# Designing a minibinder against ribonuclease VapC, swap by swap

The target is a bacterial ribonuclease VapC, the toxin half of a toxin-antitoxin pair.

Target sequence: MRARVVLADTGPLYAAVDPDDQYHARARAELDLLARQEIGVAVAYPTFAEAYTLVLYRLGSRRAVRFGQELLAGAALLNPSLQDYRQALARLGAHADLPMSLFDAVASVLAERLHLEVWTYDEHFRVLGTPLWRPREK

Starting minibinder: ELDFYRYFFNSGVIDALIDLIFESLNKDDDEDFNIKFLYSIIEVYEDVIEELEEEGDYEAAKFFQKALNKLKEKLPEYLAERKRRRRRRR

Backbone model:
Amino acid sequence: MRARVVLADTGPLYAAVDPDDQYHARARAELDLLARQEIGVAVAYPTFAEAYTLVLYRLGSRRAVRFGQELLAGAALLNPSLQDYRQALARLGAHADLPMSLFDAVASVLAERLHLEVWTYDEHFRVLGTPLWRPREK
Amino acid sequence: ELDFYRYFFNSGVIDALIDLIFESLNKDDDEDFNIKFLYSIIEVYEDVIEELEEEGDYEAAKFFQKALNKLKEKLPEYLAERKRRRRRRR
């Protein structure tokens, strides 16, 4: 039986490495919980690129390179297919009044295809009907 | 200093993580991008392992080595599967 894996969004990943982020303490506690419950972390390629760029601009290149190295090795890097991007654009078109990025929409499609819950602080995933991971003590 | 991935030093999830990498790739795609992507991951793991061993962080290096070994075990099966699909379908 395969271990559980969550698909991480940029918010928690960035918050975990920036002590000044309003979600820093929450993100670190949730990382600890995922580790204790033996829940793996996956990240989609566009989310990795977005998070790396955010770390770069806010915390500098040395921190960004280390962040990327640690994420690529410790989490599963998933590459969305062309079909995933097409489905994401279709969903964005169906919710044209929703200010959701292509990154978020692709993550939602990928999570559905791979049967993963999304680890995020962004309420837009809820509007798309994306299953979200909720921290739970047993 | 970042110690972000200490939280991922759990060998029990390595198989699931590597399986998901391969499952995320489009099986119907004729392009060689997926293969280049997989080799890029191999190169990253090799570089990270070398850096961690130079820093003396052998526990982290062991985690990445297990992930690398698993990826290398599955890569030949993936390449053989794509070769058969190319010959049959397109």
């Amino acid at each position: 039986m395969r271990a559980r894996v969550v698909l991480a969004d940029t918010g928690p990943l960035y918050a975990a490495v920036d002590p000044d982020d309003q979600y820093h303490a929450r993100a670190r506690a949730e990382l600890d919980l995922l580790a204790r419950q033996e829940i793996g972390v996956a990240v989609a390629y566009p989310t990795f690129a977005e998070a790396y760029t955010l770390v770069l601009y806010r915390l500098g290149s040395r921190r960004a390179v280390r962040f990327g190295q640690e994420l690529l090795a410790g989490a599963a890097l998933l590459n969305p297919s062309l079909q995933d991007y097409r489905q994401a654009l279709a969903r964005l078109g169906a919710h044209a009044d929703l200010p959701m990025s292509l990154f978020d929409a692709v993550a939602s499609v990928l999570a559905e295809r791979l049967h993963l819950e999304v680890w995020t602080y962004d309420e837009h995933f809820r509007v798309l009907g994306t299953p979200l991971w909720r921290p739970r003590e047993k | 200093e970042l110690d972000f991935y200490r939280y991922f030093f759990n060998s029990g999830v390595i198989d699931a993580l590597i399986d998901l990498i391969f499952e995320s790739l489009n099986k119907d795609d004729d392009e060689d991008f997926n293969i280049k992507f997989l080799y890029s991951i191999i190169e990253v793991y090799e570089d990270v392992i070398e850096e961690l061993e130079e820093e003396g962080d052998y526990e982290a290096a062991k985690f990445f080595q297990k992930a690398l070994n698993k990826l290398k075990e599955k890569l030949p099966e993936y390449l053989a599967e794509r070769k058969r699909r190319r010959r049959r379908r397109r």

Nothing here was measured: the structures are computer models, and the binding effects are predictions drawn from those modelled interfaces.

## K27→Q

What happens if a charged loop residue gives up its charge? The binder's K27 sits in the loop after helix 2 and has no lasting contact with the target. K27→Q keeps a polar side chain of moderate length but removes the positive charge.

The swap is predicted to be neutral, and the starting design remains the working design. The model gives no reliable placement for Q27. Since the lysine had no steady partner on the target, there was probably little for its charge to contribute.

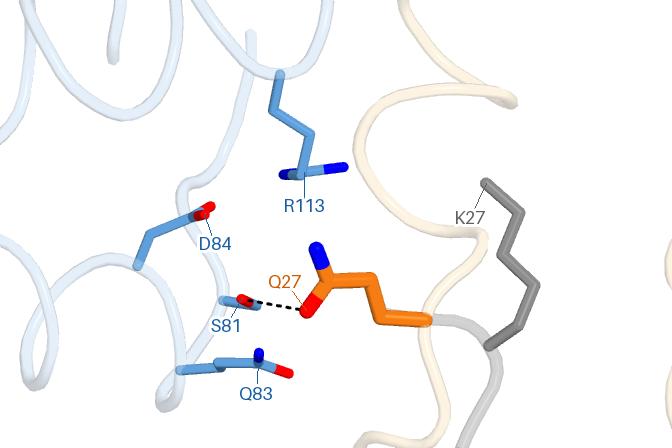
Close-up of K27→Q in the binder, old side chain gray and new one orange, with the target's S81, Q83, D84 and R113 in blue. Each close-up shows one of several predicted models, with close polar atoms joined by dashes; only those that persist from model to model count as bonds in the text.

## D30→E

Does one extra carbon matter in a loop that doesn't touch the target? The binder's D30 lies in the same loop as K27, also without a steady target contact. D30→E preserves the negative charge and lengthens the side chain.

This variant is a poorer predicted binder, so D30 stays. E30 has no dependable position in the model, and the contacts offer no explanation for the drop.

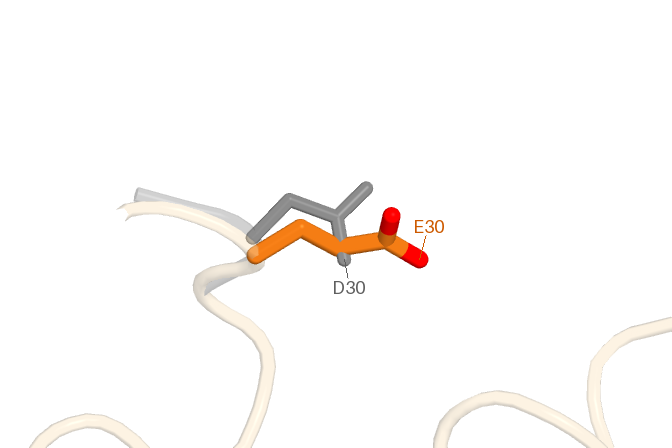
Close-up of D30→E in the binder, with no target residue near enough to be drawn.

## N10→L, L20→F, N26→F and V44→Q

Can four swaps spread along the interface work together? In the working design, the binder's N10 rests against the target's E38, and L20 on helix 2 packs among the target's V5, L114 and L116. N26 meets the target's S81, and V44 on helix 3 meets the target's L72. The variant puts larger hydrophobic residues at the first three positions and a polar glutamine at the fourth.

Together they are expected to make a weaker binder, and none is kept. The new side chains aren't placed reliably, so the blame can't be divided. One plausible contributor is V44→Q, which sets a polar group against a leucine.

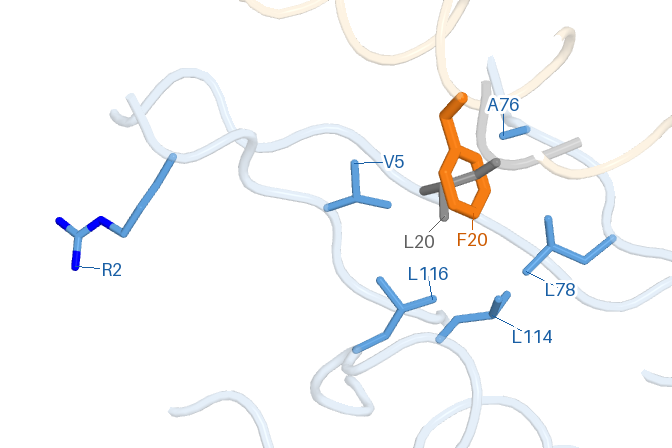
Close-up of L20→F in the binder, with the target's R2, V5, A76, L78, L114 and L116.

## Y5→T, I21→E, S24→A and E51→Q

How much do these four side chains matter as a group? The binder's Y5 packs on the target's E70, and I21 on the target's A76. S24 touches the target's L78, its side chain hydrogen-bonds to the backbone of N79, and its own backbone hydrogen-bonds to R113. E51 hydrogen-bonds to the target's Q69. The variant shortens Y5, charges position 21, strips the hydroxyl from S24 and neutralizes E51.

The combination is predicted to be deleterious, and the working design is unchanged. No new contacts can be read with confidence. Alanine cannot replace serine's side-chain hydrogen bond, which may be part of the loss, but the four effects can't be separated.

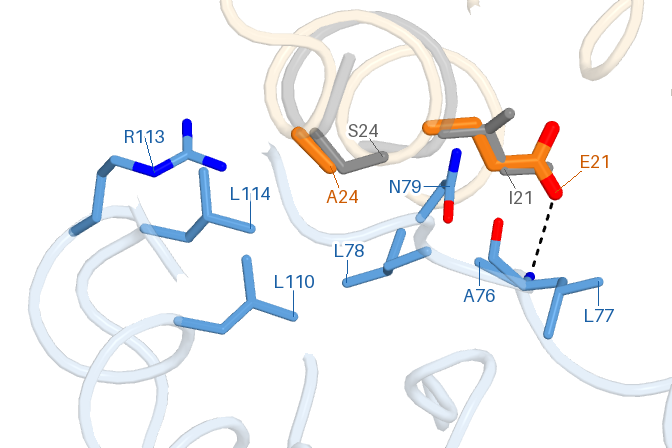
Close-up of S24→A and I21→E in the binder, with the target's A76, L77, L78, N79, L110, R113 and L114.

## Y7→F

Is the hydroxyl on this tyrosine needed? The binder's Y7, on helix 1, packs on the target's R28, L31, D32 and A35. Y7→F keeps the aromatic ring and removes only the hydroxyl.

Predicted binding is about the same, and Y7 is retained. F7 touches the same four target residues, although the binder's D3 loses its salt bridge with the target's R28. The shared ring probably does most of the work here.

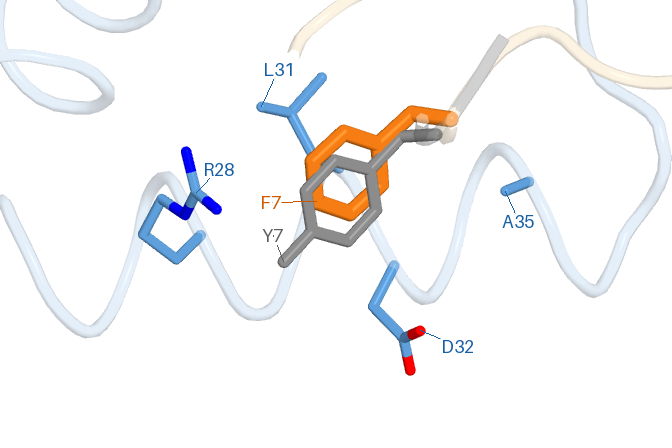
Close-up of Y7→F in the binder, with the target's R28, L31, D32 and A35.

## L2→F, D28→S, D30→E and V48→F

What if two hydrophobic contacts become aromatic while the loop changes too? The binder's L2 packs on the target's V17, R66 and F67, and V48 on helix 3 packs on the target's Q69. D28 and D30 have no steady target contacts. L2→F and V48→F bring in bulky rings, D28→S removes a charge, and D30→E lengthens an acid.

This variant is a better predicted binder, and all four swaps carry forward into the working design. F2 now meets the target's V17 and R28, while F48 reaches Q69, E70 and A73. S28 grazes the target's S81, and E30 grazes S81 and L82. Some contacts elsewhere are lost, including the D3–R28 salt bridge. The larger ring at position 48 may help by covering more of the target, but the gain belongs to the set.

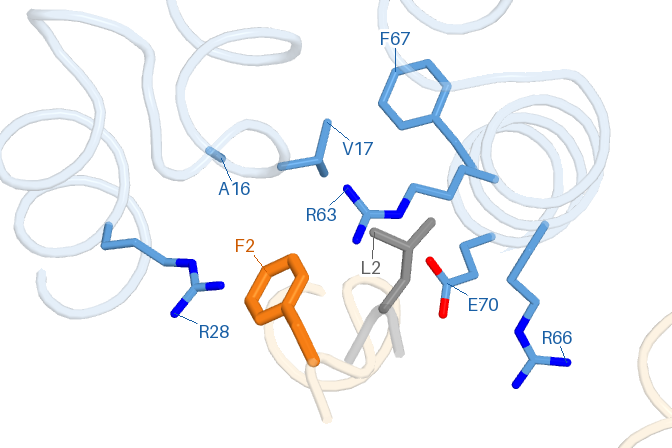
Close-up of L2→F in the binder, with the target's A16, V17, R28, R63, R66, F67 and E70.

## S28→R

Could a longer side chain make more of this loop? The binder's S28 only lightly meets the target's S81. S28→R replaces a small polar residue with a long, positively charged one.

It is expected to be a much weaker binder, so S28 stays. The model doesn't settle where R28 goes. Arginine's size and charge may suit this spot poorly, though without a dependable placement that remains a guess.

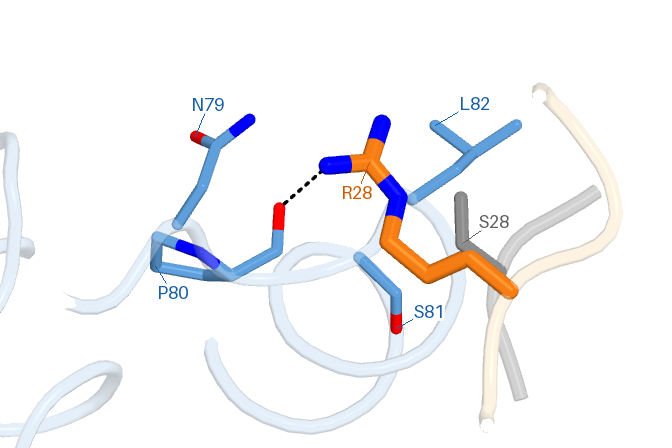
Close-up of S28→R in the binder, with the target's N79, P80, S81 and L82.

## D3→E, E30→Q, F48→E and L52→M

Does helix 3 tolerate an acid where it now has a ring? The binder's F48 packs on the target's Q69, E70 and A73, and L52 lightly meets the target's R66. D3 sits near the target's E70, a like charge, while E30 grazes S81 and L82. The variant lengthens D3, neutralizes E30, makes position 48 acidic and swaps L52 for methionine.

The set is predicted to be strongly deleterious, and the working design is untouched. None of the new side chains has a trustworthy position. F48→E removes a hydrophobic ring and adds a negative charge near the target's E70, a likely contributor that this variant can't isolate.

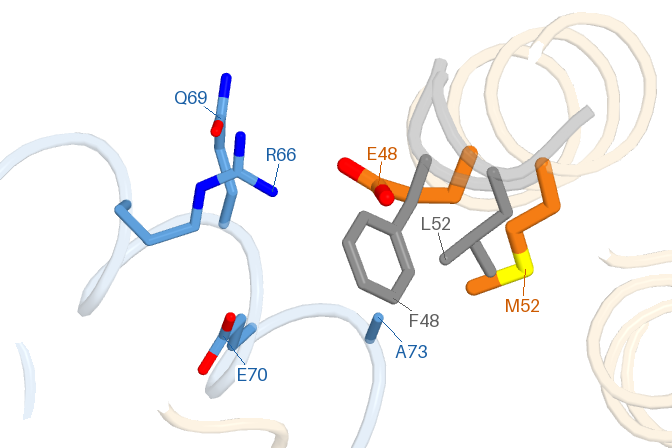
Close-up of F48→E and L52→M in the binder, with the target's R66, Q69, E70 and A73.

## F48→R

What about the opposite charge at position 48, by itself? The binder's F48 still packs on the target's Q69, E70 and A73. F48→R exchanges its ring for a long, positively charged chain.

This is a far poorer predicted binder, and F48 remains. R48's contacts are unresolved. Having an acid nearby in the target's E70 evidently isn't enough in the prediction; losing the hydrophobic ring is the likelier problem.

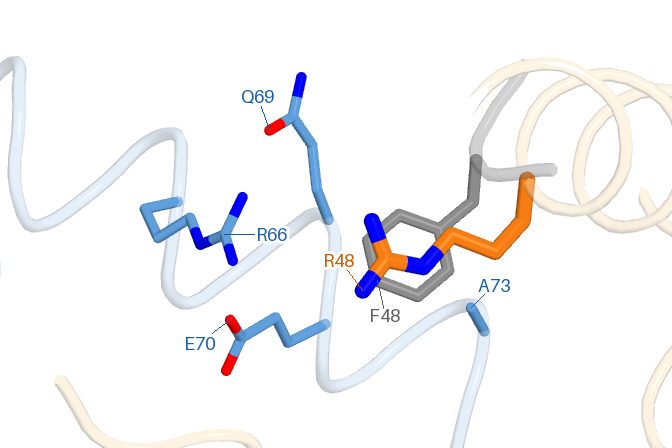
Close-up of F48→R in the binder, with the target's R66, Q69, E70 and A73.

## I21→R

Can the middle of helix 2 accept a positive charge? The binder's I21 packs on the target's A76. I21→R replaces a compact hydrophobic side chain with a long, charged one.

Predicted binding falls sharply, and I21 is kept. The modelled position of R21 is too uncertain to interpret. A charge is probably a poor substitute for a hydrophobic side chain facing an alanine.

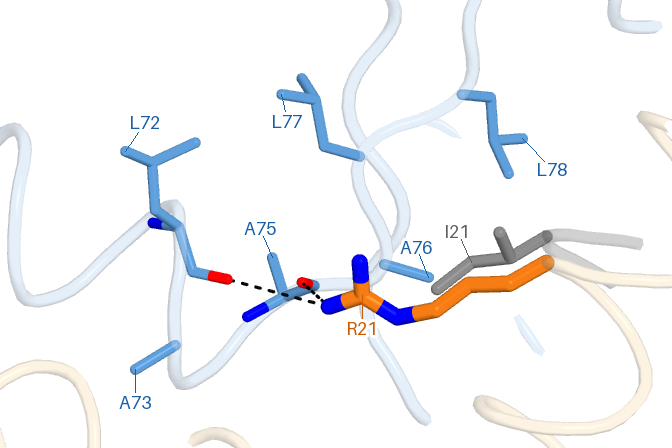
Close-up of I21→R in the binder, with the target's L72, A73, A75, A76, L77 and L78.

## E30→A

Does the glutamate at position 30 contribute anything itself? In the working design, the binder's E30 only grazes the target's S81 and L82. E30→A cuts the side chain back to a methyl group.

The swap is predicted to be neutral, and E30 stays in place. A30 has no steady contact with the target. Elsewhere, the binder's F8 gains contact with the target's L31 while N10 loses its hydrogen bond to the backbone of A35. E30's light contact was probably worth little.

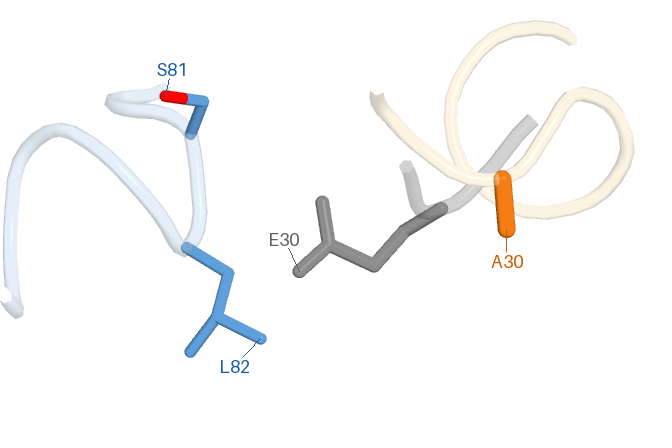
Close-up of E30→A in the binder, with the target's S81 and L82.

## V44→A

Is valine the right size here? The binder's V44, on helix 3, packs on the target's L72. V44→A stays hydrophobic but is smaller.

This variant is expected to be a much stronger binder, and A44 joins the working design. A44 still packs on L72, so the list of contacts alone doesn't explain the size of the gain. A smaller side chain may simply fit more comfortably between the helix and the target.

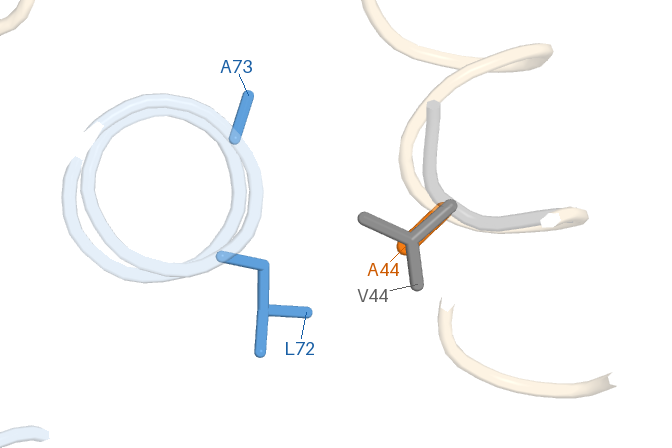
Close-up of V44→A in the binder, with the target's L72 and A73.

## I21→V

If trimming is the question at position 44, what does it do at position 21? The binder's I21 packs on the target's A76. I21→V stays hydrophobic and branched, with one carbon fewer.

It is a far poorer predicted binder, and I21 remains. V21 still packs on A76, so the contacts don't account for so large a drop. The lost carbon may leave the space less well filled.

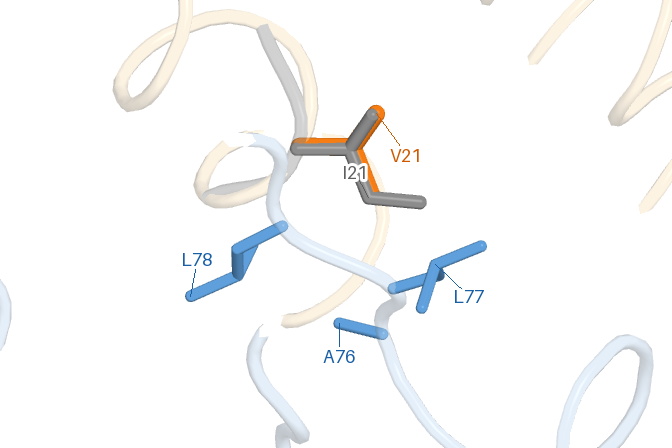
Close-up of I21→V in the binder, with the target's A76, L77 and L78.

## E55→K

What does reversing a charge do at the edge of helix 3? The binder's E55 forms a salt bridge with the target's R66. E55→K turns the negative side chain positive.

The variant is predicted to be deleterious, so E55 stays. K55 now lies close to R66, and two positive charges repel. Losing the attraction and gaining that repulsion is the likely reason.

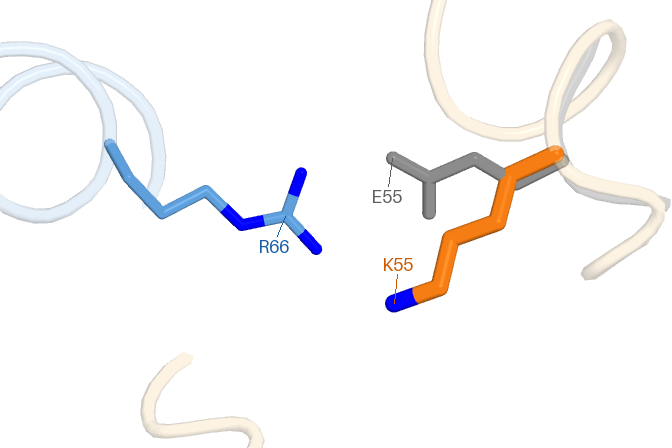
Close-up of E55→K in the binder, with the target's R66.

## L17→Q

Can a polar residue replace a leucine within the interface? The binder's L17, on helix 2, packs on the target's V5, G40 and A76. L17→Q is similar in length but can form hydrogen bonds.

It is a better predicted binder, and Q17 enters the working design. Q17 keeps its contacts with G40 and A76, gives up V5, and its side chain hydrogen-bonds to the backbone of the target's V41 and G74. Those bonds probably outweigh the hydrophobic contact lost.

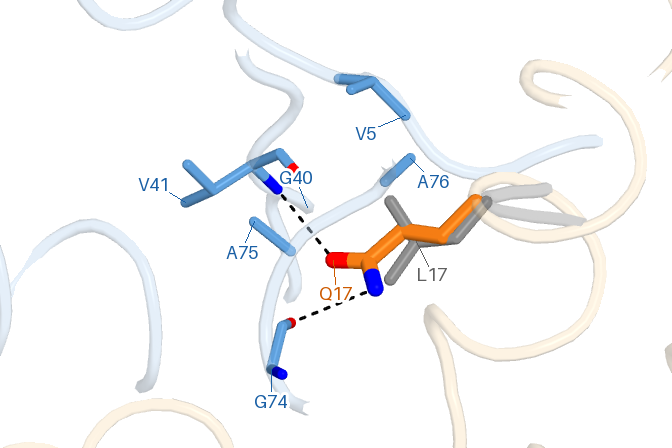
Close-up of L17→Q in the binder, with the target's V5, G40, V41, G74, A75 and A76.

## F4→L

Does position 4 need a ring, or just something hydrophobic? The binder's F4, on helix 1, packs on the target's A16, V17, L31, F67, E70 and L71. F4→L keeps the hydrophobic character without the aromatic ring.

This is expected to be a weaker binder, and F4 is retained. L4 still meets V17, F67, E70 and L71, and its backbone gains a hydrogen bond to E70, but contact with A16 and L31 is gone. Leucine is probably too small to cover the same area.

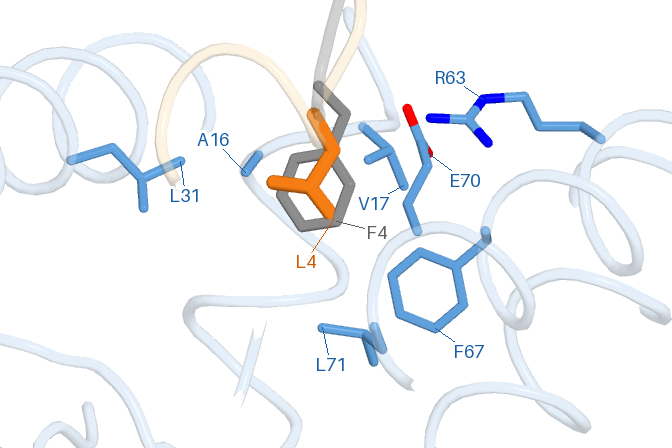
Close-up of F4→L in the binder, with the target's A16, V17, L31, R63, F67, E70 and L71.

## P76→K

Can a residue that never meets the target affect predicted binding? The binder's P76 is on helix 4, without a steady target contact. P76→K replaces a rigid proline with a flexible, charged lysine.

The swap is predicted to be strongly deleterious, and P76 stays. K76 makes no steady contact either. Farther away, the binder's N10 loses its packing on the target's E38, and S24 loses its side-chain hydrogen bond to the backbone of N79. Nothing in the contacts shows how position 76 would cause this.

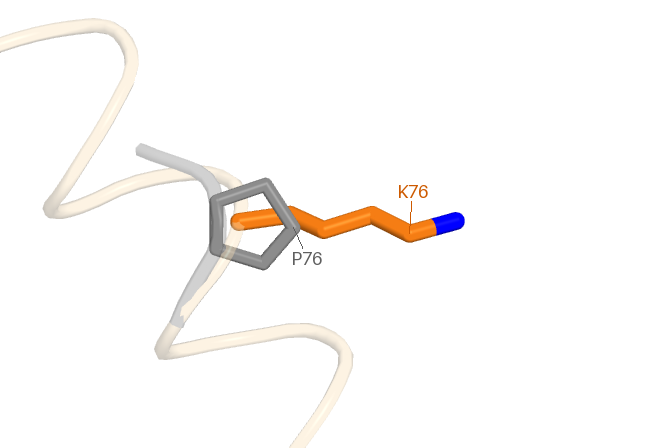
Close-up of P76→K in the binder, with no target residue near enough to be drawn.

## G12→K

Would a new salt bridge pay for itself? The binder's G12, at the start of helix 2, just grazes the target's A3. G12→K adds a long, positive side chain within reach of the target's E38.

It is a poorer predicted binder, and G12 is kept. K12 does form a salt bridge with E38, but the binder's N10 loses both its packing on E38 and its hydrogen bond to the backbone of A35. The new attraction may not cover what is lost around it.

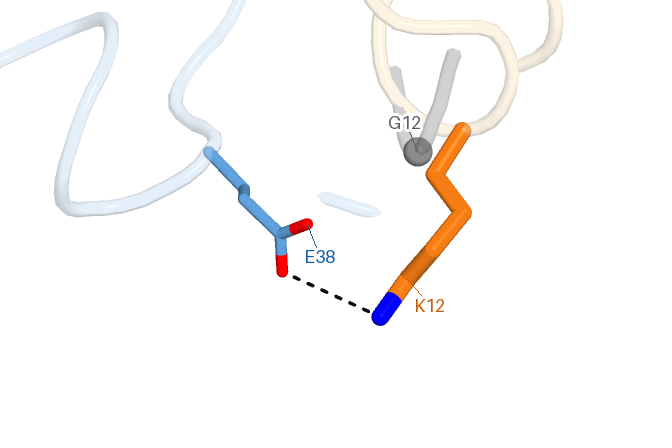
Close-up of G12→K in the binder, with the target's E38.

## F2→M, I21→E, F37→R and F48→L

How far do four hydrophobic anchors tolerate change together? The binder's F2 packs on the target's R28, I21 on A76, F37 on L77 and N79, and F48 on R66, Q69, E70 and A73. The variant removes three rings and places charges at positions 21 and 37.

Predicted binding is much weaker, and the working design keeps all four original residues. The replacements have no reliable modelled positions. Losing aromatic surface while adding charge is a reasonable explanation for the set, but no single swap can be blamed.

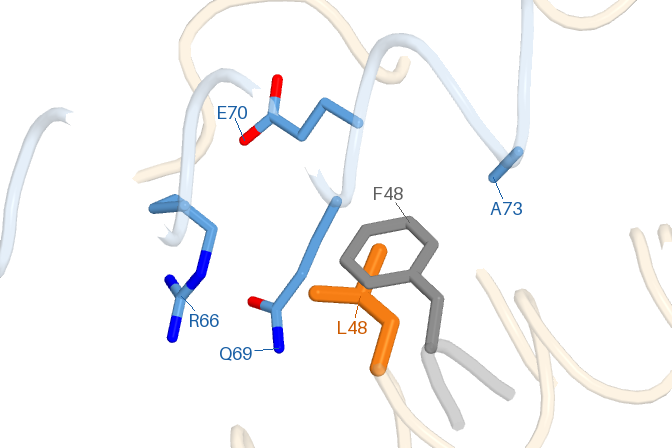
Close-up of F48→L in the binder, with the target's R66, Q69, E70 and A73.

## The best design

The working design after L17→Q is the best overall. It carries L2→F, L17→Q, D28→S, D30→E, V44→A and V48→F, and is predicted to bind far better than the starting design.

Best design: EFDFYRYFFNSGVIDAQIDLIFESLNKSDEEDFNIKFLYSIIEAYEDFIEELEEEGDYEAAKFFQKALNKLKEKLPEYLAERKRRRRRRR

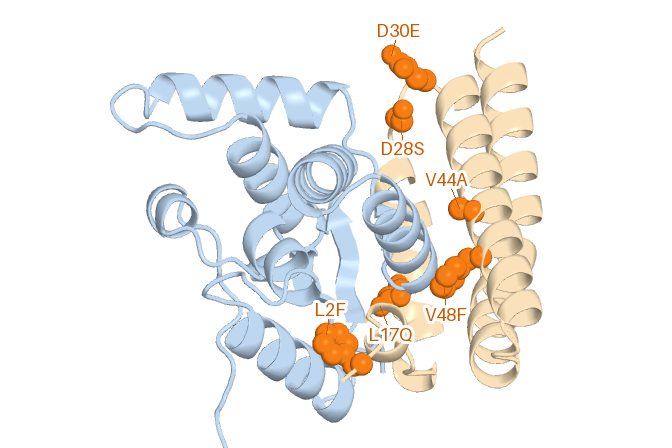
The whole final complex, target pale blue and binder pale orange, with the side chains that differ from the start as orange spheres.

## What this target wants from a binder

The predictions favor hydrophobic side chains of carefully chosen size. On helix 1, the binder's position 4 favors phenylalanine over leucine, while position 7 works equally well with tyrosine or phenylalanine. On helix 2, position 21 favors isoleucine: valine and arginine each do much worse alone, and glutamate appears only in losing combinations. On helix 3, position 44 favors small alanine against the target's L72. Position 48 favors phenylalanine, with the clearest evidence coming from arginine's failure; its original gain, and the losses with glutamate and leucine, came in mixed sets.

Polar groups help when they find a partner. Glutamine at position 17 can hydrogen-bond to the target's backbone, and an acid at position 55 suits the target's R66, where lysine does not. A new salt bridge is no guarantee, as lysine at position 12 shows.

The predictions advise against charge at position 21 and arginine at positions 28 or 48. They also favor keeping P76, for reasons the contacts don't reveal. Position 30 is less settled: glutamate did worse than aspartate in the starting design, yet it belongs to the best one, where alanine does about as well. The roles of F2, S24 and F37 remain open, because their swaps were only tried alongside others.